A tyrosine on a strand near the N-terminus marks this site on the target, a bacterial polymerase beta nucleotidyltransferase domain-containing protein. Charged residues flank it, and the site extends across a second strand and a helix near the C-terminus.

Target sequence: MKLEYDKEKLNKLCAKNRISYLGVFGSQARNEADINSDIDLLVEFFETPSLLKHVGIEYEFSENLFGNRKVDLITKRSLNKYIAPYVAKDLITLYESK

Starting nanobody sequence: EVQLVESGGGVVQPGGSLRLSCAASGFTYDHLVMYWYRQAAGIERELIASIGYIGEAYYVDSVKGRFTISRDNSENTMYLQMNSLRAEDTGLYYCARNKATIRGNIWTIDGEPGYWGQGTLVTVSS

A model of the two together, with the target as the first chain:
């Protein structure tokens, strides 16, 4: 399945939540997803949010961009070393503030 | 409109080096992953390396340590430095990238490569 999103809404959510980088990887990046697959996003923040804020941001993306599909925001720091190479293989950049 | 043009292929002896280039043009959005694929005679194309916009690189095991992928975003060009070449590296080398469709504010990104170059031939033989 192709990943479809409103770029203007994505940009606003990223700016609102002080995101410096956002990318998509995994099944969405490789066209292996179906309509019920989670959306895995690699995120970097200008400042690390609290756990509650982090979860709230996942819900904002889910509700406002991705039709209530589950969104997992995964920071670069929280990627384990065994899956990080696979993320790099299929990462597609959606937003970059720099 | 959209073009990917490979260059730098040629004939080289085992142990030699080549540098491939892929010039991209006509894209309205250039933040997507770029890929190098290789096709040996009688075999399906295989991914050998990829690089994201921020420089995150991936290599298959058969080329790790010998090949280096890089990109120059200001020139919309990707490179593949191939060192310590072996006979089994012989093949047609393609650059590729994902297709993105933009309609107003709505962006649609394909997960598989949708744009391909015509390929540049690399022959490693004595």
């Amino acid at each position: 399945m192709k990943l479809e999103y409103d770029k203007e809404k994505l940009n606003k959510l990223c700016a609102k939540n002080r995101i410096s980088y956002l990318g998509v990887f995994g099944s969405q990046a490789r066209n292996e997803a179906d309509i019920n697959s989670d959306i895995d996003l690699l995120v970097e923040f200008f400042e690390t949010p609290s756990l509650l804020k982090h979860v709230g941001i996942e819900y904002e993306f889910s509700e406002n961009l991705f039709g209530n599909r589950k969104v997992d925001l995964i920071t670069k720091r929280s990627l384990n070393k065994y899956i990080a190479p696979y993320v790099a293989k299929d990462l597609i950049t959606l937003y970059e503030s720099k | 409109e959209v073009q990917l043009v490979e260059s730098g292929g040629g004939v080289v002896q085992p142990g030699g080096s080549l540098r491939l280039s892929c010039a991209a043009s006509g894209f309205t959005y250039d933040h997507l992953v770029m890929y190098w694929y290789r096709q040996a005679a009688g075999i399906e194309r295989e991914l050998i390396a990829s690089i994201g916009y921020i420089g995150e690189a991936y290599y298959v095991d058969s080329v790790k340590g010998r090949f280096t992928i890089s990109r120059d975003n200001s020139e919309n060009t990707m490179y593949l430095q191939m060192n310590s070449l072996r006979a089994e590296d012989t093949g047609l080398y393609y650059c590729a990238r994902n297709k993105a469709t933009i309609r107003g504010n709505i962006w649609t990104i394909d997960g598989e490569p949708g744009y391909w170059g015509q390929g540049t031939l690399v022959t490693v033989s004595s």

Every structure and every verdict on binding here comes from prediction rather than measurement. Residues are numbered sequentially along each chain, without an antibody numbering scheme. All substitutions are in the binder, and each variant is compared with the parent sequence, meaning the best design up to that point.

## Variant 1: N98Y

Binder N98, in CDR3, only grazes target I92. What does N98Y do?

The variant scores far below the parent sequence and is dropped. No reliable complex is predicted, so there are no new contacts to examine, though the ring may be too large for this spot.

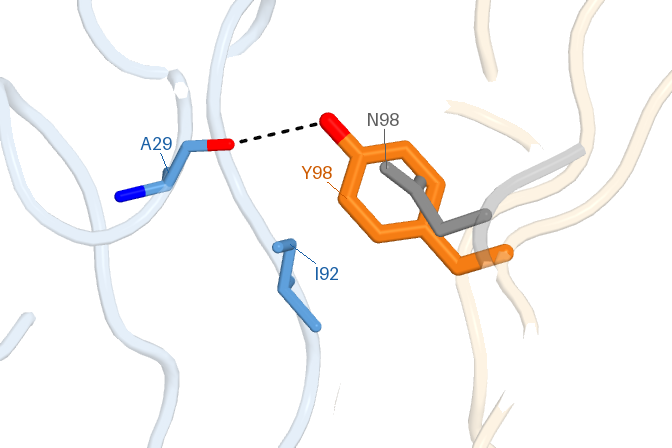
N98Y is shown near target A29 and I92, with the old side chain gray, the new one orange and target residues blue. Only one of the repeated predictions is pictured each time, with dashes for its possible hydrogen bonds; only those that persist from model to model count as bonds in the text.

## Variant 2: Y29H

In CDR1, Y29 hydrogen-bonds to the backbone of target T93. How does Y29H fare?

It comes out about level, and the parent sequence stays. The shorter histidine hardly reaches target T93, which suggests that this hydrogen bond is dispensable.

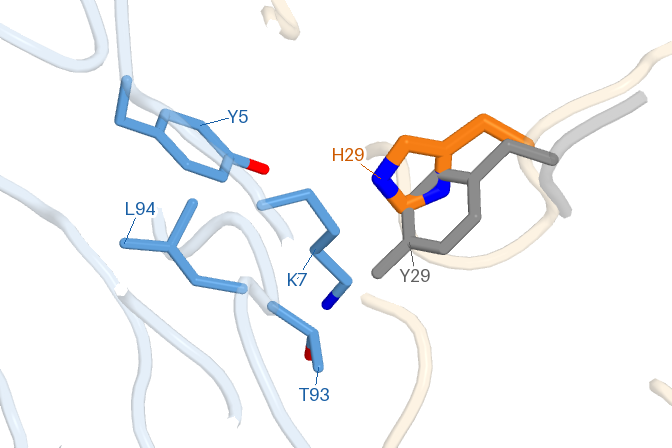
Y29H appears with target Y5, K7, T93 and L94.

## Variant 3: W107I

W107 in CDR3 pairs its backbone with that of target Y5 and rests against target Y5 and K7. What follows from W107I?

The calculation favors it, and W107I enters the parent sequence. Isoleucine keeps the same contacts, while binder Y29 gains a hydrogen bond to target Y5. Beta-branched residues suit extended chains, so isoleucine may support the strand pairing better than tryptophan.

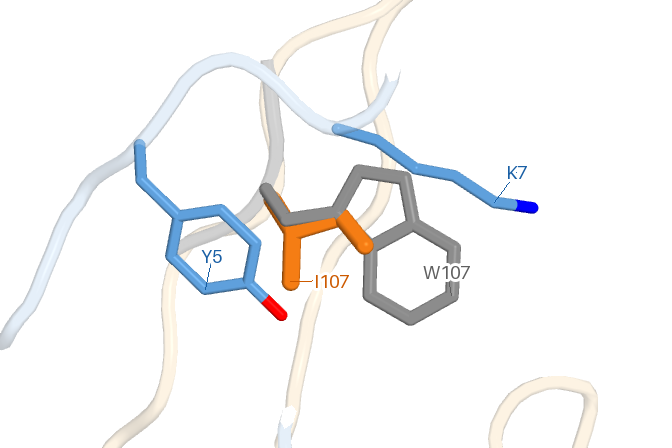
W107I is drawn beside target Y5 and K7.

## Variant 4: Y58I

Y58 in CDR2 lies against target K89. How does the same kind of exchange, Y58I, turn out here?

It is strongly disfavored by the calculation and set aside. The model finds no dependable binding arrangement. A flat ring can cover the long hydrocarbon stem of a lysine, and isoleucine probably lacks the reach and shape to do so.

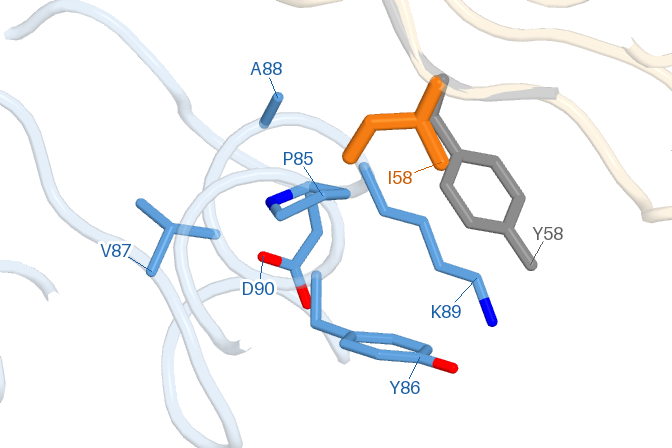
Y58I is overlaid on the parent's pose beside target P85 through D90.

## Variant 5: N105S

N105 in CDR3 shares a backbone hydrogen bond with target K7 and also bonds to target E8. What is the effect of N105S?

Little changes, so asparagine is retained. Serine preserves the backbone bond, hydrogen-bonds to target D6 and leans on target E8. Either small, neutral polar residue seems able to find a partner among these acids.

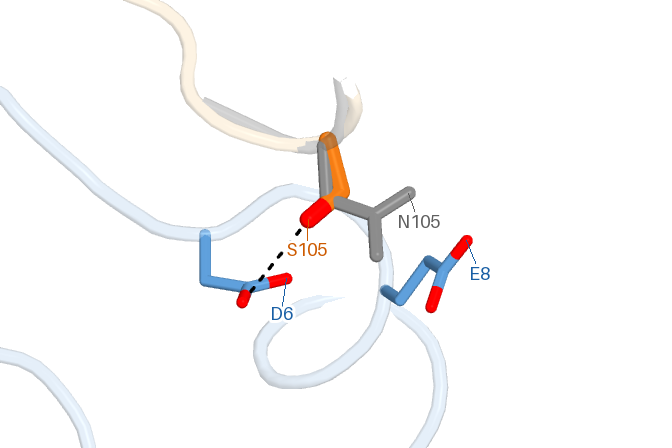
N105S is shown with target D6 and E8.

## Variant 6: N105R and T108A

Binder N105 bonds to target K7 and E8, while binder T108 touches target K2 and hydrogen-bonds to target E4. What happens with N105R and T108A together?

The pair scores far below the parent sequence, which stands. No trustworthy pose emerges. Arginine might be too long despite the nearby acids, and alanine lacks threonine's hydroxyl, but the two effects cannot be separated.

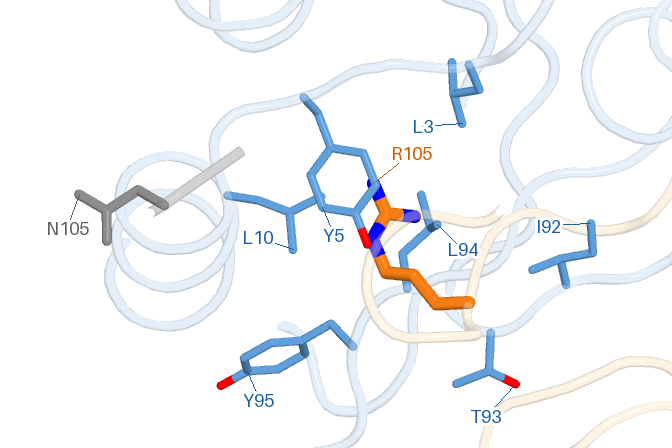
N105R is overlaid on the parent's pose, with target residues including L3, Y5, I92 and T93.

## Variant 7: D110N

D110 in CDR3 forms a salt bridge with target K2 and a hydrogen bond with target N31. Where does D110N land?

It roughly ties with the parent sequence and is not kept. Asparagine only brushes target M1, K2 and I92. Binder G111 trades its bond to target N31 for backbone pairing with target M1, and binder T108 loses its bond to target E4. Either the salt bridge adds little or the new pairing compensates.

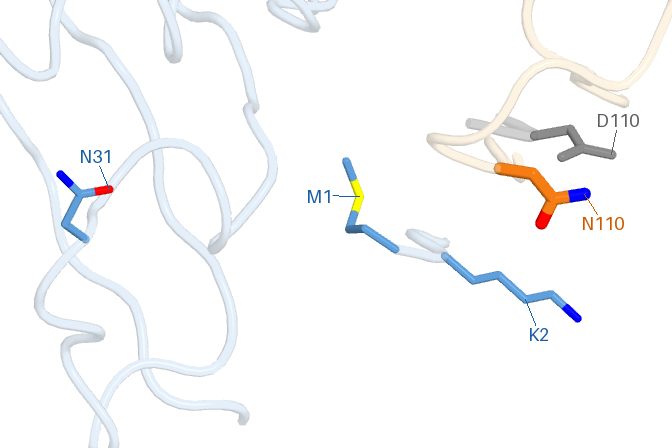
D110N appears with target M1, K2 and N31.

## Variant 8: H31R

H31 in CDR1 sits against target T93, and their backbones share a hydrogen bond. What does H31R bring?

The calculation has no clear preference, and histidine stays. Arginine still contacts target T93 but loses the backbone bond, so the position appears fairly tolerant.

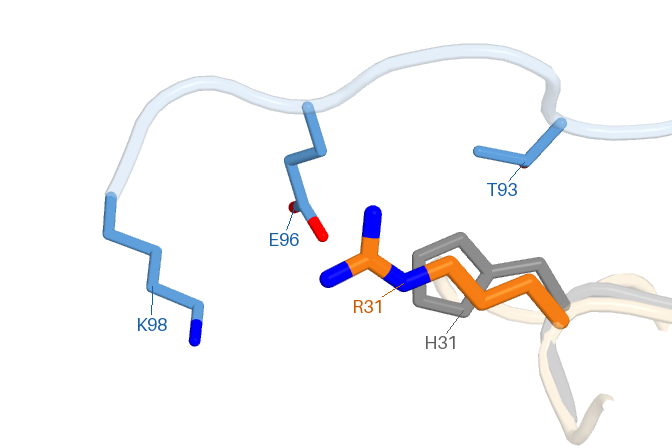
H31R is drawn with target T93, E96 and K98.

## Variant 9: G52N and I106N

G52 in CDR2 scarcely meets target L91, and I106 in CDR3 lies against target E4 and D6. How do G52N and I106N perform together?

They score above the parent sequence, and both are carried forward. N52 hydrogen-bonds to the backbone of target A88 and contacts target L91, while N106 hydrogen-bonds to target E4. Binder V33 shifts from target I92 toward D90 and L91, binder N98 settles against target I92, and binder T108 releases target K2 and E4.

One asparagine plausibly fills a gap left by glycine, and the other gives an acidic patch a polar partner. Neither can be credited alone.

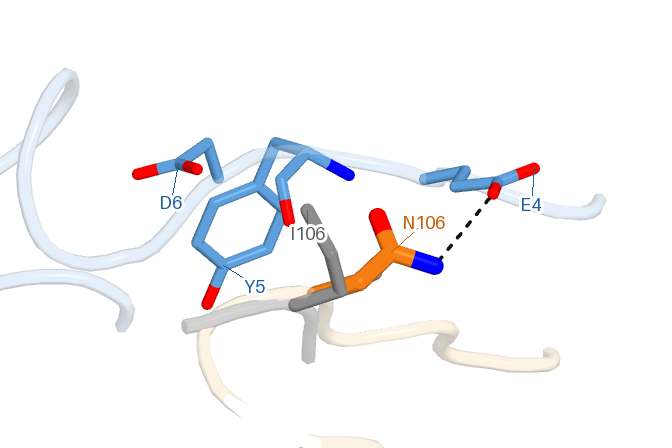
I106N is shown beside target E4, Y5 and D6.

## Variant 10: G111L

G111 in CDR3 meets target M1 through a backbone hydrogen bond. What comes of G111L?

This substitution is favored by the calculation and joins the parent sequence. Leucine keeps the bond and nestles against target M1 and V24, probably burying nonpolar surface that glycine leaves open. Elsewhere, binder Y35 gains a hydrogen bond to target D90, and binder I109 loses contact with target Y5.

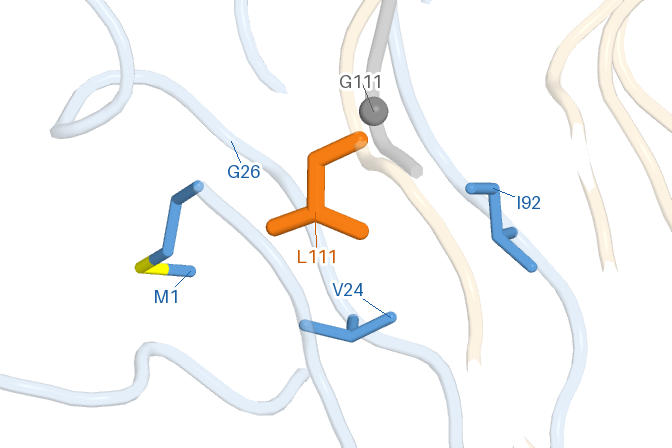
G111L appears among target M1, V24, G26 and I92.

## Variant 11: L32Y

L32 in CDR1 rests on target I92. How does L32Y compare?

It scores below the parent sequence and is discarded. Tyrosine makes no lasting target contact. Binder V33 moves from target L91 to I92, and the bond from binder Y35 to target D90 disappears, among other shifts. The larger ring may be displacing its neighbors.

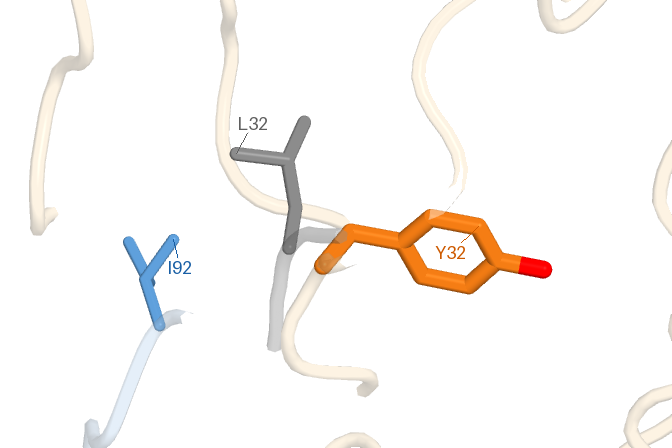
L32Y is drawn with target I92.

## Variant 12: N105D and T108D

Binder N105 bonds to target K7 and E8, while binder T108 now only skims target L3 and E4. What results from N105D with T108D?

The calculation disfavors the pair, so neither is adopted. D105 keeps the backbone bond but sits close to target D6, and D108 presses against target E4. Repulsion between like charges is the likely cause, although each substitution's share is unknown.

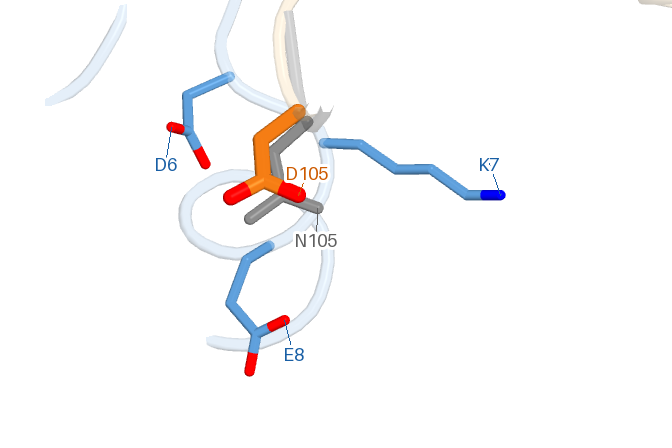
N105D is shown with target D6, K7 and E8.

## Variant 13: I107L and L111D

Binder I107 contacts target Y5 and K7, and binder L111 covers target M1 and V24. Where do I107L and L111D leave the design?

They leave it far below the parent sequence, which is unchanged. Both positions keep their backbone bonds, but L107 loses target K7 and D111 loses target V24, despite an extra bond to the target M1 backbone. Binder Y29 and Y35 also lose their bonds to target Y5 and D90, respectively. A charge on a nonpolar patch is a plausible cost, though losing beta-branching at 107 may contribute.

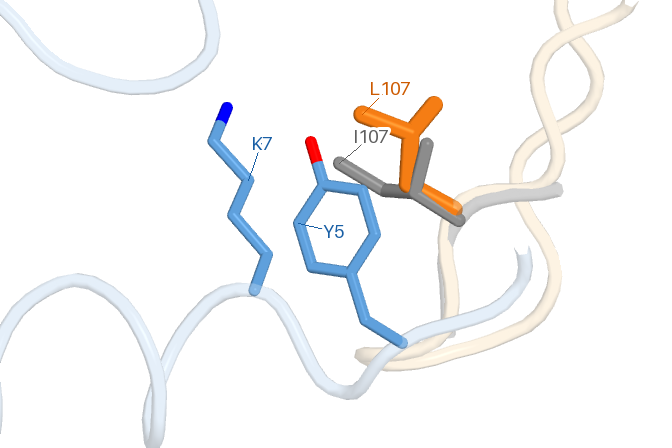
I107L appears beside target Y5 and K7.

## Variant 14: I107P and T108R

Binder I107 pairs with the backbone of target Y5, and neighboring T108 has only faint contact with target L3 and E4. What do I107P and T108R do?

The variant is heavily disfavored and goes no further. No credible complex is modelled. Proline has no backbone amide hydrogen and fits strands poorly, so it could break the pairing, but arginine may also be responsible.

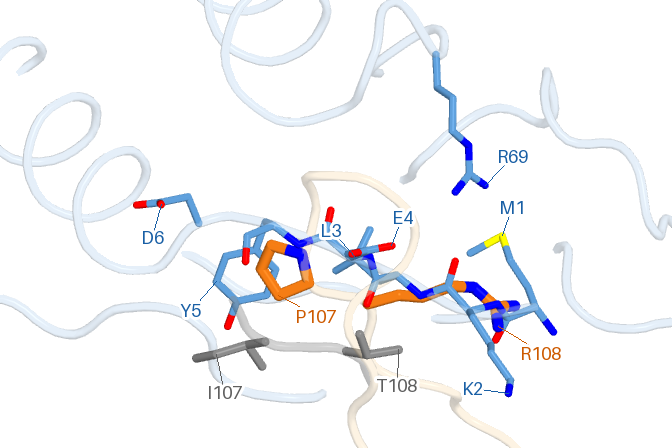
I107P and T108R are overlaid on the parent's pose, with target M1 through D6 and R69.

## Variant 15: V33T and N106I

V33 in CDR1 touches target D90 and L91, and binder N106 hydrogen-bonds to target E4. How does V33T fare alongside the reversion N106I?

The combination scores below the parent sequence and is not taken up. T33 hydrogen-bonds to the backbone of target L91 in place of valine's packing, and I106 again lies against target E4 and D6. Binder T108 regains its bond to target E4, while binder Y35 loses target D90. Polarity may be mismatched at either position, and this pair does not isolate the value of N106.

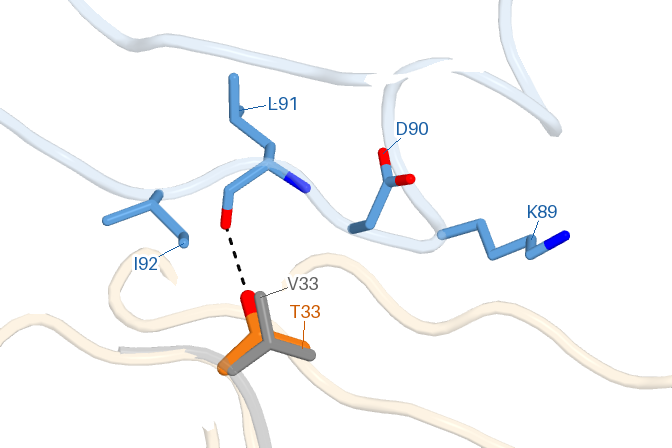
V33T is drawn with target K89 through I92.

## Variant 16: I54Y

I54 in CDR2 leans on target Y21. What is the outcome of I54Y?

It is disfavored by the calculation, and isoleucine remains. Tyrosine still meets target Y21, but binder Y35 loses its bond to target D90. The local contacts do not explain the drop, though the added bulk may nudge the binder.

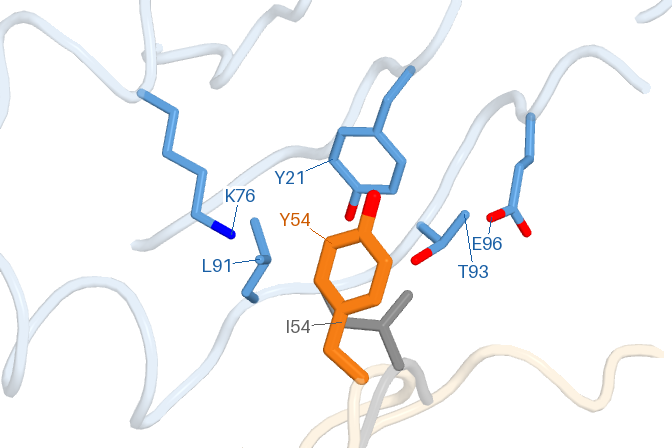
I54Y is shown among target Y21, K76, L91, T93 and E96.

## Variant 17: E112K

E112 in CDR3 has no persistent target contact in the parent sequence. What does the charge reversal E112K do?

The two score about the same, so glutamate stays. Lysine finds no regular partner either, which probably explains the indifference to charge.

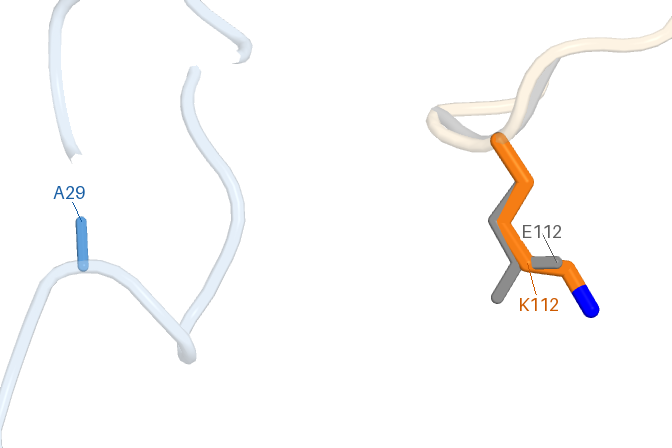
E112K appears with target A29.

## Variant 18: L32I and I54L

Binder L32 contacts target I92, and binder I54 contacts target Y21. How do the isomer swaps L32I and I54L turn out?

The result is roughly even, and the parent sequence is kept. L54 holds on to target Y21, while I32 nearly loses target I92. Binder L111 adds contacts with target F25 and I92, but binder Y29 loses its bond to target Y5 and binder Y53 leaves target T93. Similar-sized aliphatic residues seem easier to accommodate at 32 and 54 than tyrosine.

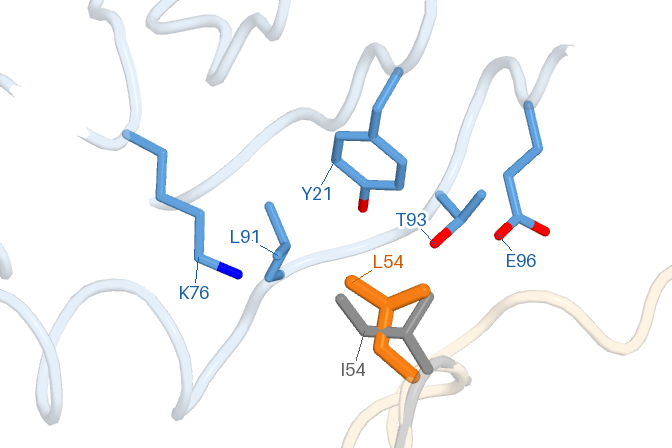
I54L is drawn among target Y21, K76, L91, T93 and E96.

## Variant 19: Y53I

Y53 in CDR2 lies against target T93. What follows from Y53I?

It scores far below the parent sequence and is rejected. Isoleucine hardly reaches target T93, and CDR1 loosens too: Y29 loses its bond to target Y5, H31 its backbone bond to target T93, and V33 its contact with target L91. The ring may help brace the neighboring loop against the target.

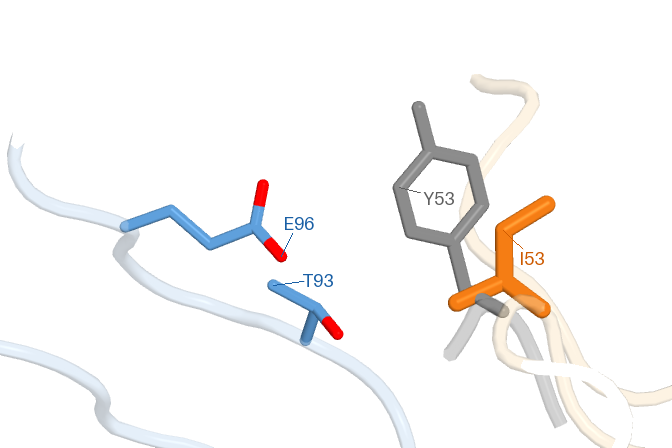
Y53I is shown with target T93 and E96.

## The resulting design

The best design is variant 10, which carries G52N, I106N, W107I and G111L. It scores far above the starting nanobody, and its interface is predicted with confidence.

Final sequence: EVQLVESGGGVVQPGGSLRLSCAASGFTYDHLVMYWYRQAAGIERELIASINYIGEAYYVDSVKGRFTISRDNSENTMYLQMNSLRAEDTGLYYCARNKATIRGNNITIDLEPGYWGQGTLVTVSS

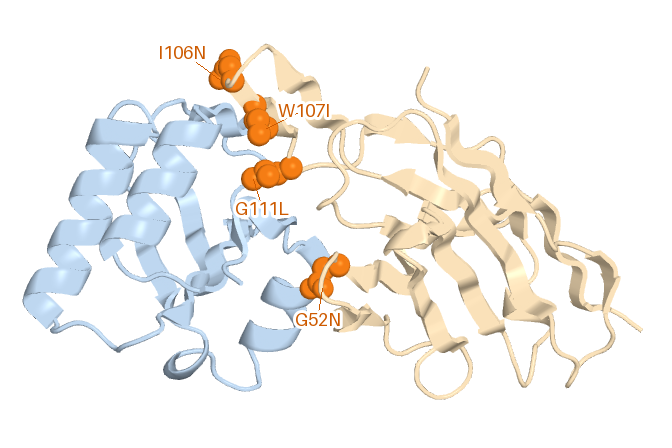
The whole final complex is shown with the target pale blue, the binder pale orange and side chains that differ from the start as orange spheres.

## What this target wants

The predictions favor a CDR3 that runs along the target's N-terminal strand, with binder positions 105, 107, 109 and 111 making backbone hydrogen bonds to target K7, Y5, L3 and M1, respectively. Isoleucine is preferred over tryptophan at 107, and leucine over glycine at 111, where it covers target M1 and V24. Small, neutral polar residues appear to suit 105 and 106, which face the target's acids, although the evidence for 106 comes only from paired substitutions.

On the other side of the interface, the predictions favor keeping binder Y53 against target T93 and binder Y58 against target P85 and K89. The best design also has asparagine at 52, reaching the backbone of target A88, and aliphatic residues at 32, 33 and 54, against target I92, L91 and Y21. Binder positions 29, 31, 110 and 112 each tolerate the one alternative tried.

The calculation argues against tyrosine at binder positions 32, 54 and especially 98, and strongly against isoleucine at 53 or 58. With less certainty, since they come in pairs, it also disfavors acids facing target E4 and D6, a charge at 111, arginine at 105 or 108, and proline within the paired strand.